Designing a minibinder against an HPt domain-containing protein

The target is an HPt domain-containing protein from Eubacteriales.

Target sequence: MTTAECYALIGADYTEVLRRMGNEDRVRRFLLKFAEEPSYGLLCRSVEAGDAKEAFRAAHSIKGVCLNLGLTALYRSAGDLCEELRGGAFTDAVPGLLRRVGEDYQKTINGIRELAQA

Starting binder sequence: MSEKKRELIIYLPNIIQMLIDYVRDYLEDGDGGDSSKVSSESFRLMAKLFIEEIEKIIREIAQ

Predicted structure:
């Protein structure tokens, strides 16, 4: 599987990240590091702990990394959750938004694991 | 100058700008003003990644 195919599988923008980084090898190396990114785990733990400020920070961190890596599906879902949490409280919309983030995150991680095995 | 070096020189500013933007985002306060909008763990990972790439590019240009 190529890096471009991986981006297509995850619902991400390979053309834009390639334009910024210049070559596929650099994009691949940065993408593979996303598997080590800790903010999704922090997000889940913060929600379980009832810590909306920390959950906001974790969601914002996911959004920022996804912007840099061109992970557009996860960027949108994390961004939507981030905006809902910005006020420092959990709302009735948060469970649904968190499910969307989890789904996009799992797709991303699965694609990265398949890319790493190639 | 080699084509590889020319490519590195063209893209080095882009990589540096990505790091600058990420550091600026990290330095901005979250709601409430008592902490960053970006977690320390996320910042360490991404900043290290950008810094190492920039150092690699600079070394390759200097060869």
């Amino acid at each position: 599987m190529t890096t471009a195919e991986c981006y297509a599988l995850i619902g991400a923008d390979y053309t834009e990240v390639l334009r910024r980084m210049g070559n596929e090898d650099r994009v691949r190396r940065f993408l593979l590091k996303f598997a080590e990114e800790p903010s999704y785990g922090l997000l889940c733990r913060s929600v379980e702990a009832g810590d909306a400020k920390e959950a906001f920070r974790a969601a914002h961190s996911i959004k920022g990394v996804c912007l840099n890596l061109g992970l557009t599906a996860l960027y949108r879902s994390a961004g939507d959750l981030c905006e809902e949490l910005r006020g420092g409280a959990f709302t009735d919309a948060v469970p649904g938004l968190l499910r969307r983030v989890g789904e996009d995150y799992q797709k991303t991680i699965n694609g990265i694991r398949e890319l790493a095995q190639a | 100058m080699s084509e590889k070096k020319r490519e590195l020189i063209i893209y080095l500013p882009n990589i540096i700008q990505m790091l600058i933007d990420y550091v600026r985002d990290y330095l901005e306060d979250g709601d409430g003003g008592d902490s960053s909008k970006v977690s320390s763990e996320s910042f360490r990972l991404m900043a290290k990644l950008f810094i190492e790439e920039i150092e690699k590019i600079i070394r390759e240009i200097a060869q």

All structures and binding outcomes described here are computed predictions, and none comes from an experiment.

The first variant is Y11D+Y22H+D25N+S39I. In the starting binder, Tyr11 rests against target Met21 and Gly22, Tyr22 and Asp25 only graze the target, and Ser39 meets target Arg57 and Ser61. Per the model, these replacements probably enhance recognition, and the variant becomes the incumbent, the design on which further replacements are made. Asp11 forms a salt bridge with target Arg26, and Ile39 lies against target Leu42 and Arg57. Charge pairing and added nonpolar contact may both help, although neither is tested alone.

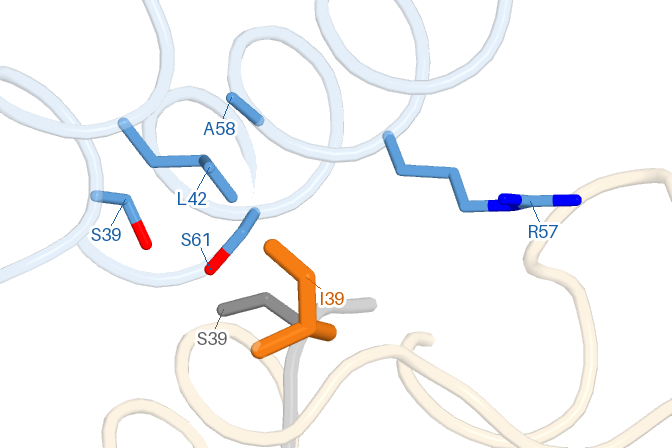
S39I, with the old side chain gray, the new one orange, and target residues including Leu42, Arg57 and Ser61 blue. In every panel, a dashed line is a polar contact in that particular model; the text follows the consensus of the predictions, so the two can differ.

E53V replaces a glutamate in the binder's second helix that forms salt bridges with target Arg26 and Arg29. In the prediction, this variant looks like a better binder than the incumbent, and it takes over. Val53 touches target Arg26 and Phe30, and binder Lys56 no longer sits close to the like charge of target Arg29. Nonpolar packing here may be worth more than the lost salt bridges.

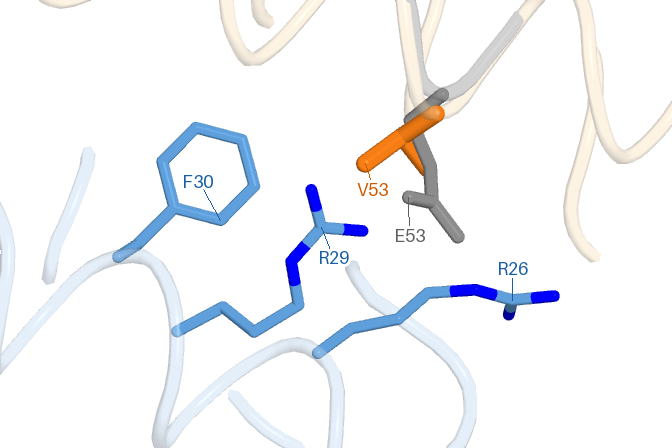
E53V beside target Arg26, Arg29 and Phe30.

D11Y+M18T+E28Y+V53Q alters binder Asp11 and Val53, both touching target Arg26, along with Glu28 near target His60 and Met18, which lies against target Arg20, Met21 and Asn68. Predicted binding is greatly impaired, and the incumbent stays. The variant cannot be placed reliably on the target. Losing the Asp11 salt bridge and two nonpolar side chains is a plausible cause.

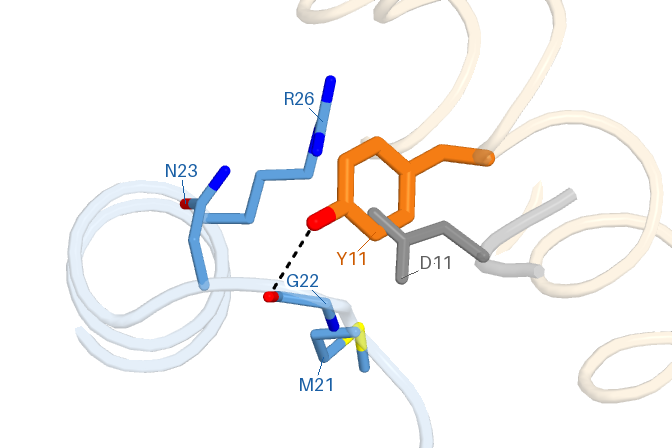
D11Y with target Met21, Gly22, Asn23 and Arg26.

In D29Y+E41V+L45Q+M46L, the outgoing Asp29 grazes target Phe56 and His60, Glu41 touches target Pro38, and Leu45 and Met46 cover the area around target Lys33. Per the model, the set probably impairs recognition severely, and it is dropped. No dependable binding arrangement emerges. Disturbed packing along the second helix may contribute, but no single replacement can be blamed.

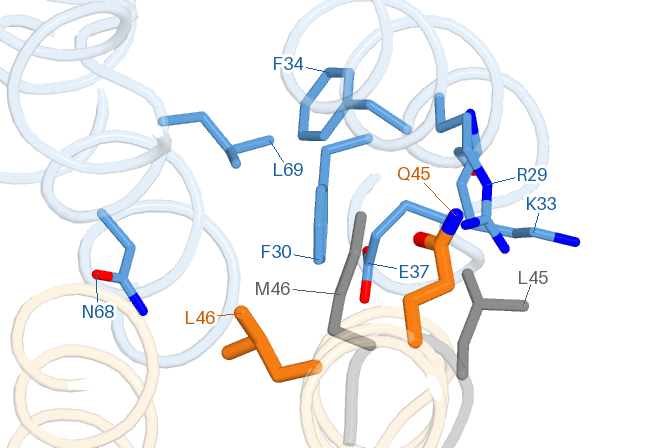
L45Q and M46L laid onto the earlier design's pose, near target Lys33, Phe34 and Glu37.

M18I+E28M+I57P changes binder Met18, which contacts target Arg20, Met21 and Asn68, together with the peripheral Glu28 and with Ile57, a neighbor of target Arg26. The modelled variant looks like a far worse binder than the incumbent and is discarded. Its position on the target is uncertain. Proline may disrupt the second helix, and branched isoleucine may fit poorly where flexible methionine sat.

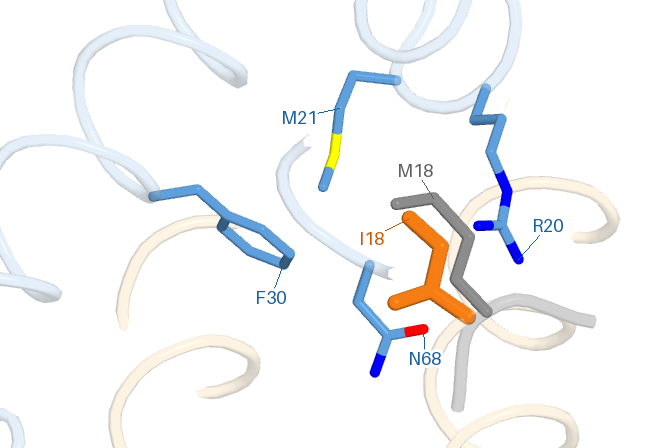
M18I among target Arg20, Met21, Phe30 and Asn68.

S36P removes a serine in the binder's loop that hydrogen-bonds to target Glu54. In computed binding, the variant is greatly impaired, so serine stays. Pro36 makes no lasting contact, the binder shifts, and the hydrogen bonds from Met18 to target Asn68 and from Asn25 to target His60 disappear. Proline lacks a hydroxyl and restricts the backbone, either of which could unseat the loop.

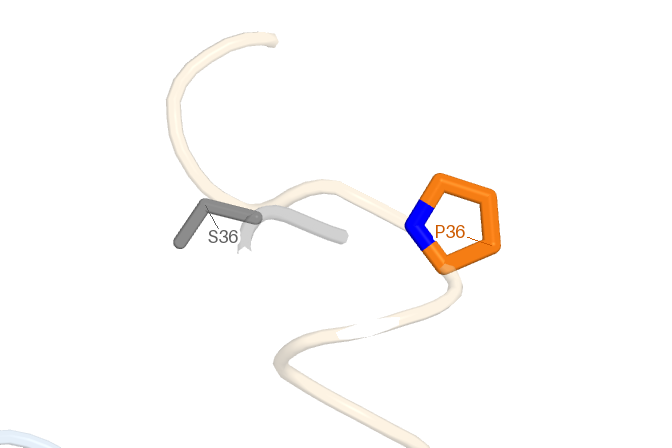
S36P, with the old binder laid onto the new pose and no target residue close enough to draw.

M46F enlarges a second-helix residue that touches target Lys33, Phe34 and Val65. Per the model, it probably leaves recognition intact, and Met46 is retained. Phe46 additionally reaches target Phe30, Glu37 and Leu69, while binder Asn25 loses a hydrogen bond to target His60. The site seems to have room for a ring without rewarding it.

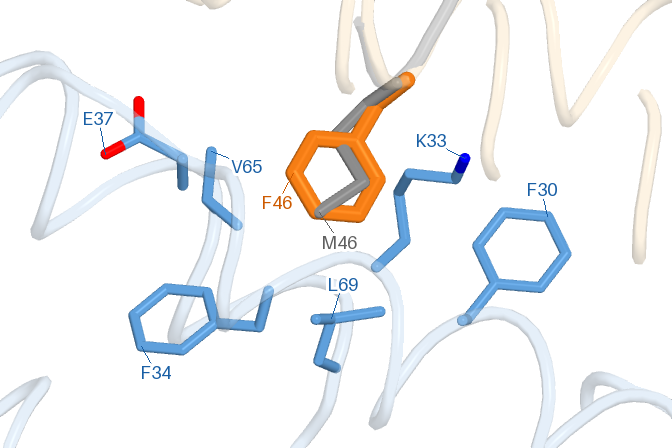
M46F among target Phe30, Lys33, Phe34, Glu37, Val65 and Leu69.

D31Q neutralizes a binder loop residue with no persistent target contact. In the prediction, it looks like neither a better nor a worse binder than the incumbent, which stays. Gln31 also finds no steady partner, which probably explains the indifference.

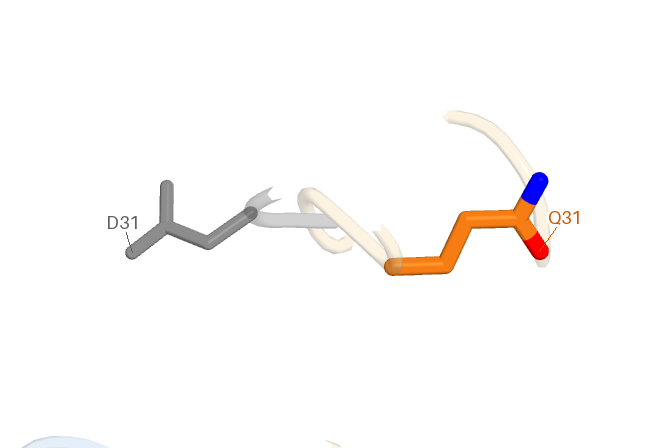
D31Q, with the old binder laid onto the new pose and no target residue within drawing range.

D29T+G30I+F50Y changes binder Asp29, which brushes target Phe56 and His60, Gly30, which has no steady contact, and Phe50, which rests on target Phe30. Predicted binding is improved, and this variant becomes the incumbent. Thr29 hydrogen-bonds to target His60 and, through the backbone, to Arg57, which Ile30 only grazes. Tyr50 keeps the contact with target Phe30 and adds a hydrogen bond to Asn68, while binder Asp34 and Ser36 gain backbone hydrogen bonds to target Arg57 and Glu54, respectively. This wider polar network probably helps, though the credit cannot be divided.

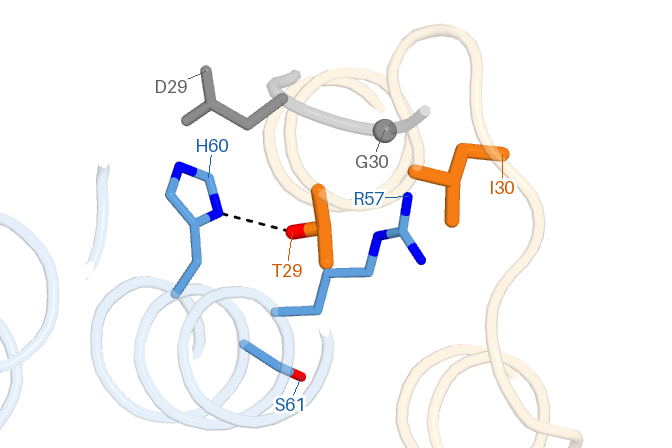
D29T and G30I near target Arg57, His60 and Ser61, with the old binder laid onto the new pose.

N14D puts a charge on a first-helix residue lying against target Arg20. Per the model, recognition probably stays as it is, and the replacement is not adopted. Asp14 keeps that contact and adds a salt bridge with target Arg19. The cost of taking water away from the charges may cancel their attraction.

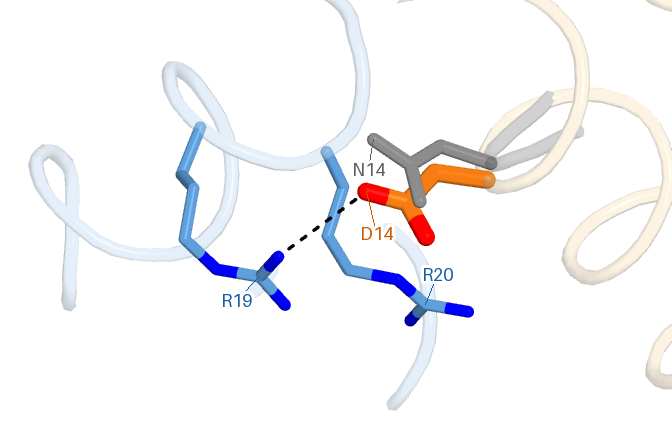
N14D beside target Arg19 and Arg20.

T29Y+S35R+I39M+L49A replaces three binder residues that touch target Arg57, plus Leu49, which spans target Arg29, Phe30 and Lys33. The modelled variant looks like a worse binder than the incumbent and is set aside. Tyr29 lacks the threonine's hydrogen bonds, Arg35 has no steady partner, and Ala49 reaches only target Phe30. These losses apparently outweigh the added reach of Met39 to target Ala58 and Ser61.

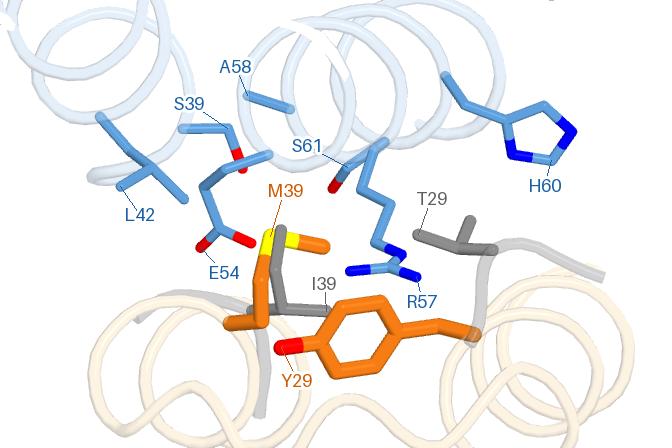
I39M and T29Y with target residues including Leu42, Arg57, His60 and Ser61.

In L8V+E28K+I57M, the original Leu8 and Glu28 skim target Arg26 and His60, respectively, and Ile57 leans on that same arginine. Computed binding is essentially unchanged, and the incumbent remains. Each new side chain keeps its predecessor's contact, suggesting that these peripheral positions tolerate some variety.

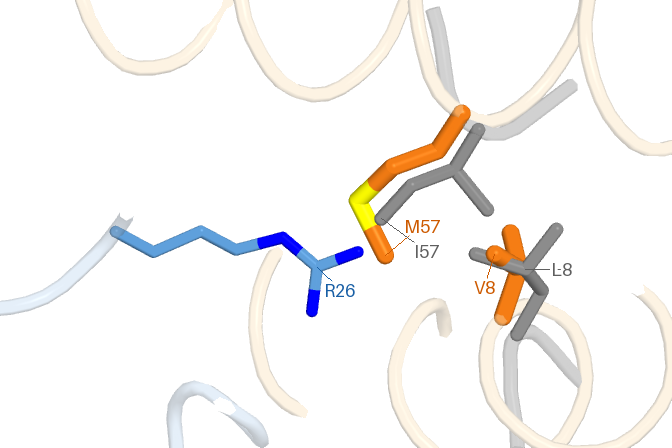
I57M and L8V near target Arg26.

D34E lengthens a binder loop residue that makes a backbone hydrogen bond with target Arg57. Per the model, it probably impairs recognition severely, so Asp34 stays. Glu34 has no stable contact, and the binder shifts, with Asp11 trading target Arg26 for Arg20. The shorter aspartate may support a loop shape that glutamate cannot, despite their equal charge.

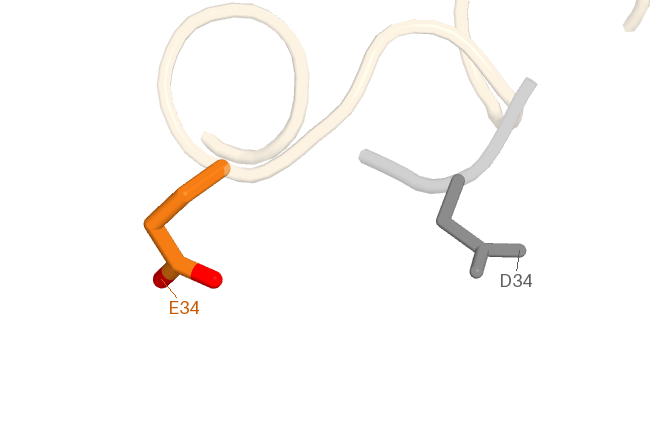
D34E, with the old binder laid onto the new pose and no target residue near enough to show.

V38A trims a second-helix residue that touches target Pro38 and Leu42. In the prediction, the variant looks neither better nor worse than the incumbent and is not kept. Ala38 still meets target Leu42, so a small side chain seems sufficient.

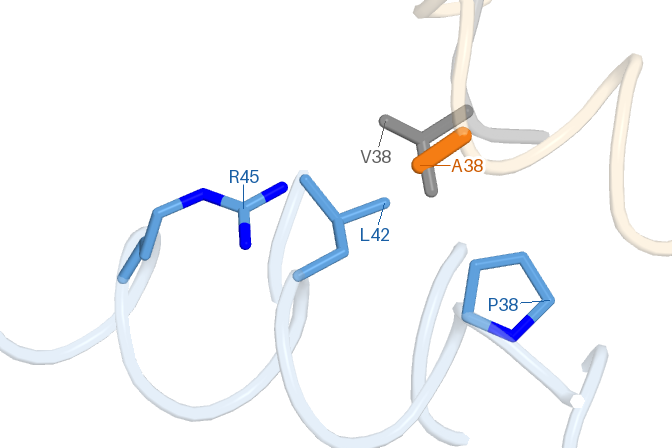
V38A with target Pro38, Leu42 and Arg45.

N14Y places an aromatic ring where binder Asn14 meets target Arg20. Predicted binding is greatly impaired, and Asn14 stays. No trustworthy complex is available to show new contacts. Since the similarly sized aspartate is tolerated here, tyrosine's bulk is the likely difficulty.

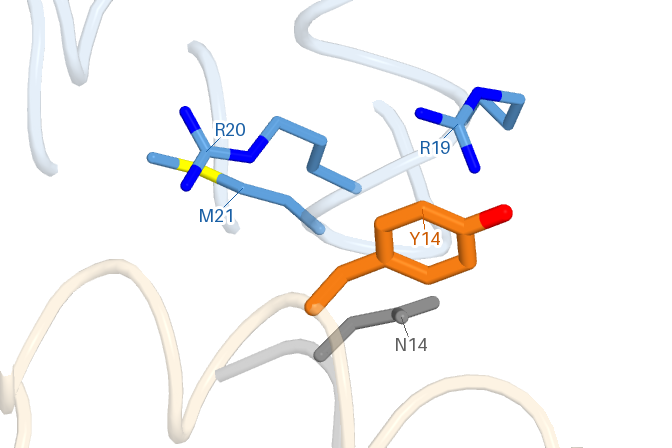
N14Y laid onto the earlier design's pose, beside target Arg19, Arg20 and Met21.

I15L+L49D+E52L alters binder Ile15, against target Met21 and Arg26, binder Leu49, against target Arg29, Phe30 and Lys33, and binder Glu52, paired with target Arg29. Per the model, the combination probably weakens recognition greatly, and it is rejected. The binder's placement is unresolved. A carboxylate beside target Phe30 and the loss of a salt bridge could both be costly.

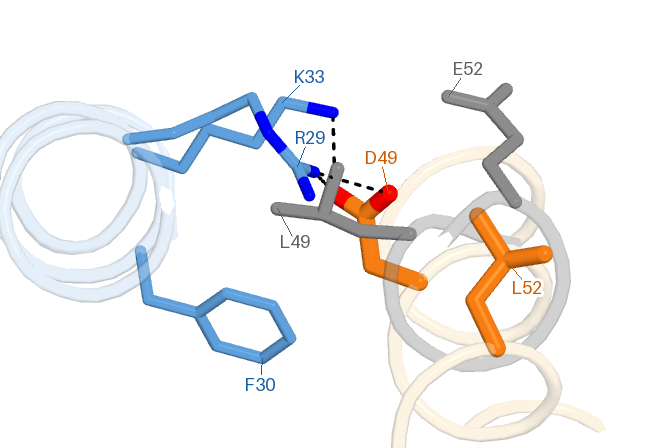
L49D and E52L with target Arg29, Phe30 and Lys33.

E41K reverses the charge of a second-helix residue that now only brushes target Pro38. The modelled variant looks like neither a stronger nor a weaker binder, so the incumbent stands. Lys41 settles against that proline, but neither side chain forms a salt bridge with the target, which may be why charge matters little.

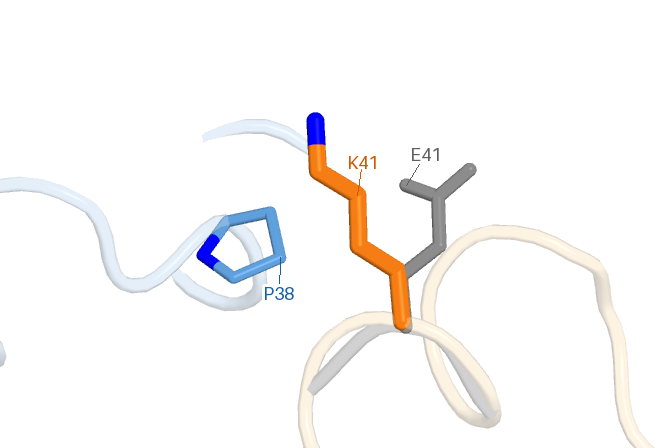
E41K beside target Pro38.

N25F+V38F+L49M replaces binder Asn25, hydrogen-bonded to target His60, along with Val38, on target Pro38 and Leu42, and Leu49, over target Phe30. In computed binding, the variant is severely impaired and is not carried forward. It finds no convincing position on the target. Phenylalanine cannot reproduce the asparagine's side-chain hydrogen bonds, and two new rings may crowd the interface.

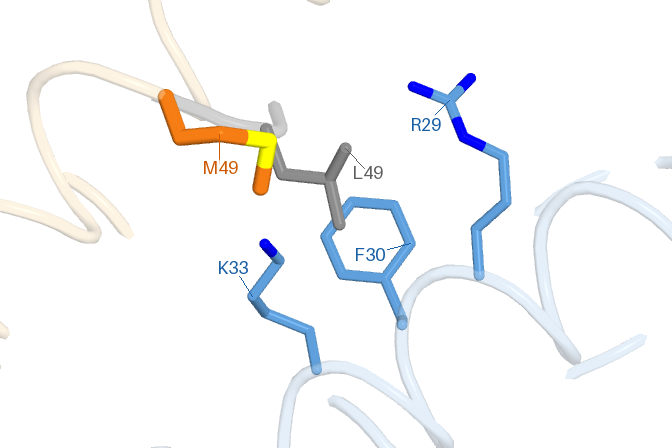
L49M laid onto the earlier design's pose, near target Arg29, Phe30 and Lys33.

I15W+M18L+E28H+M46D changes binder Ile15 and Met18, both against target Met21, the peripheral Glu28, and Met46, which touches target Lys33, Phe34 and Val65. Per the model, the set probably impairs recognition drastically, and the incumbent holds. New contacts cannot be assigned with confidence. Aspartate may be unsuited to a largely nonpolar site that accepts methionine or phenylalanine, though the other replacements could also contribute.

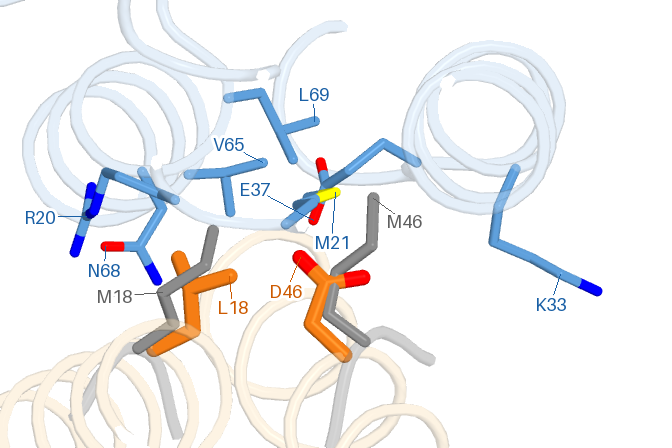
M18L and M46D laid onto the earlier design's pose, with target residues including Met21, Lys33, Val65 and Asn68.

The best design overall carries Y11D+Y22H+D25N+D29T+G30I+S39I+F50Y+E53V. It is predicted to bind far better than the starting design, and its interface is modelled with confidence.

Final binder sequence: MSEKKRELIIDLPNIIQMLIDHVRNYLETIDGGDSSKVISESFRLMAKLYIEVIEKIIREIAQ

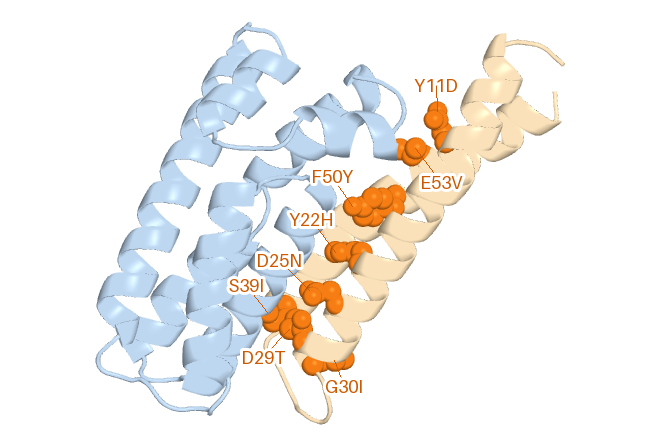
The final complex, with the target pale blue, the binder pale orange, and side chains that differ from the start as orange spheres.

The predictions favor a binder that covers the target's nonpolar patches with nonpolar side chains: Ile15 and Met18 on target Met21, Ile39 on target Leu42, methionine or phenylalanine at position 46 on target Phe34 and Val65, and Leu49, Tyr50 and Val53 around target Phe30. The favored polar partners are Asp11 for target Arg26, Asn25 and Thr29 for target His60, and the Tyr50 hydroxyl for target Asn68. Many of these preferences rest on grouped replacements and are therefore tentative.

Single replacements give firmer guidance. On the binder, the predictions favor valine over glutamate at 53, a small polar residue at 14, and a loop that keeps Asp34 and Ser36 against target Arg57 and Glu54, while positions 31, 38 and 41 allow some latitude. They argue against tyrosine at 14, glutamate at 34 and proline at 36, and less directly against replacing Met18 or putting acidic side chains at 46 and 49.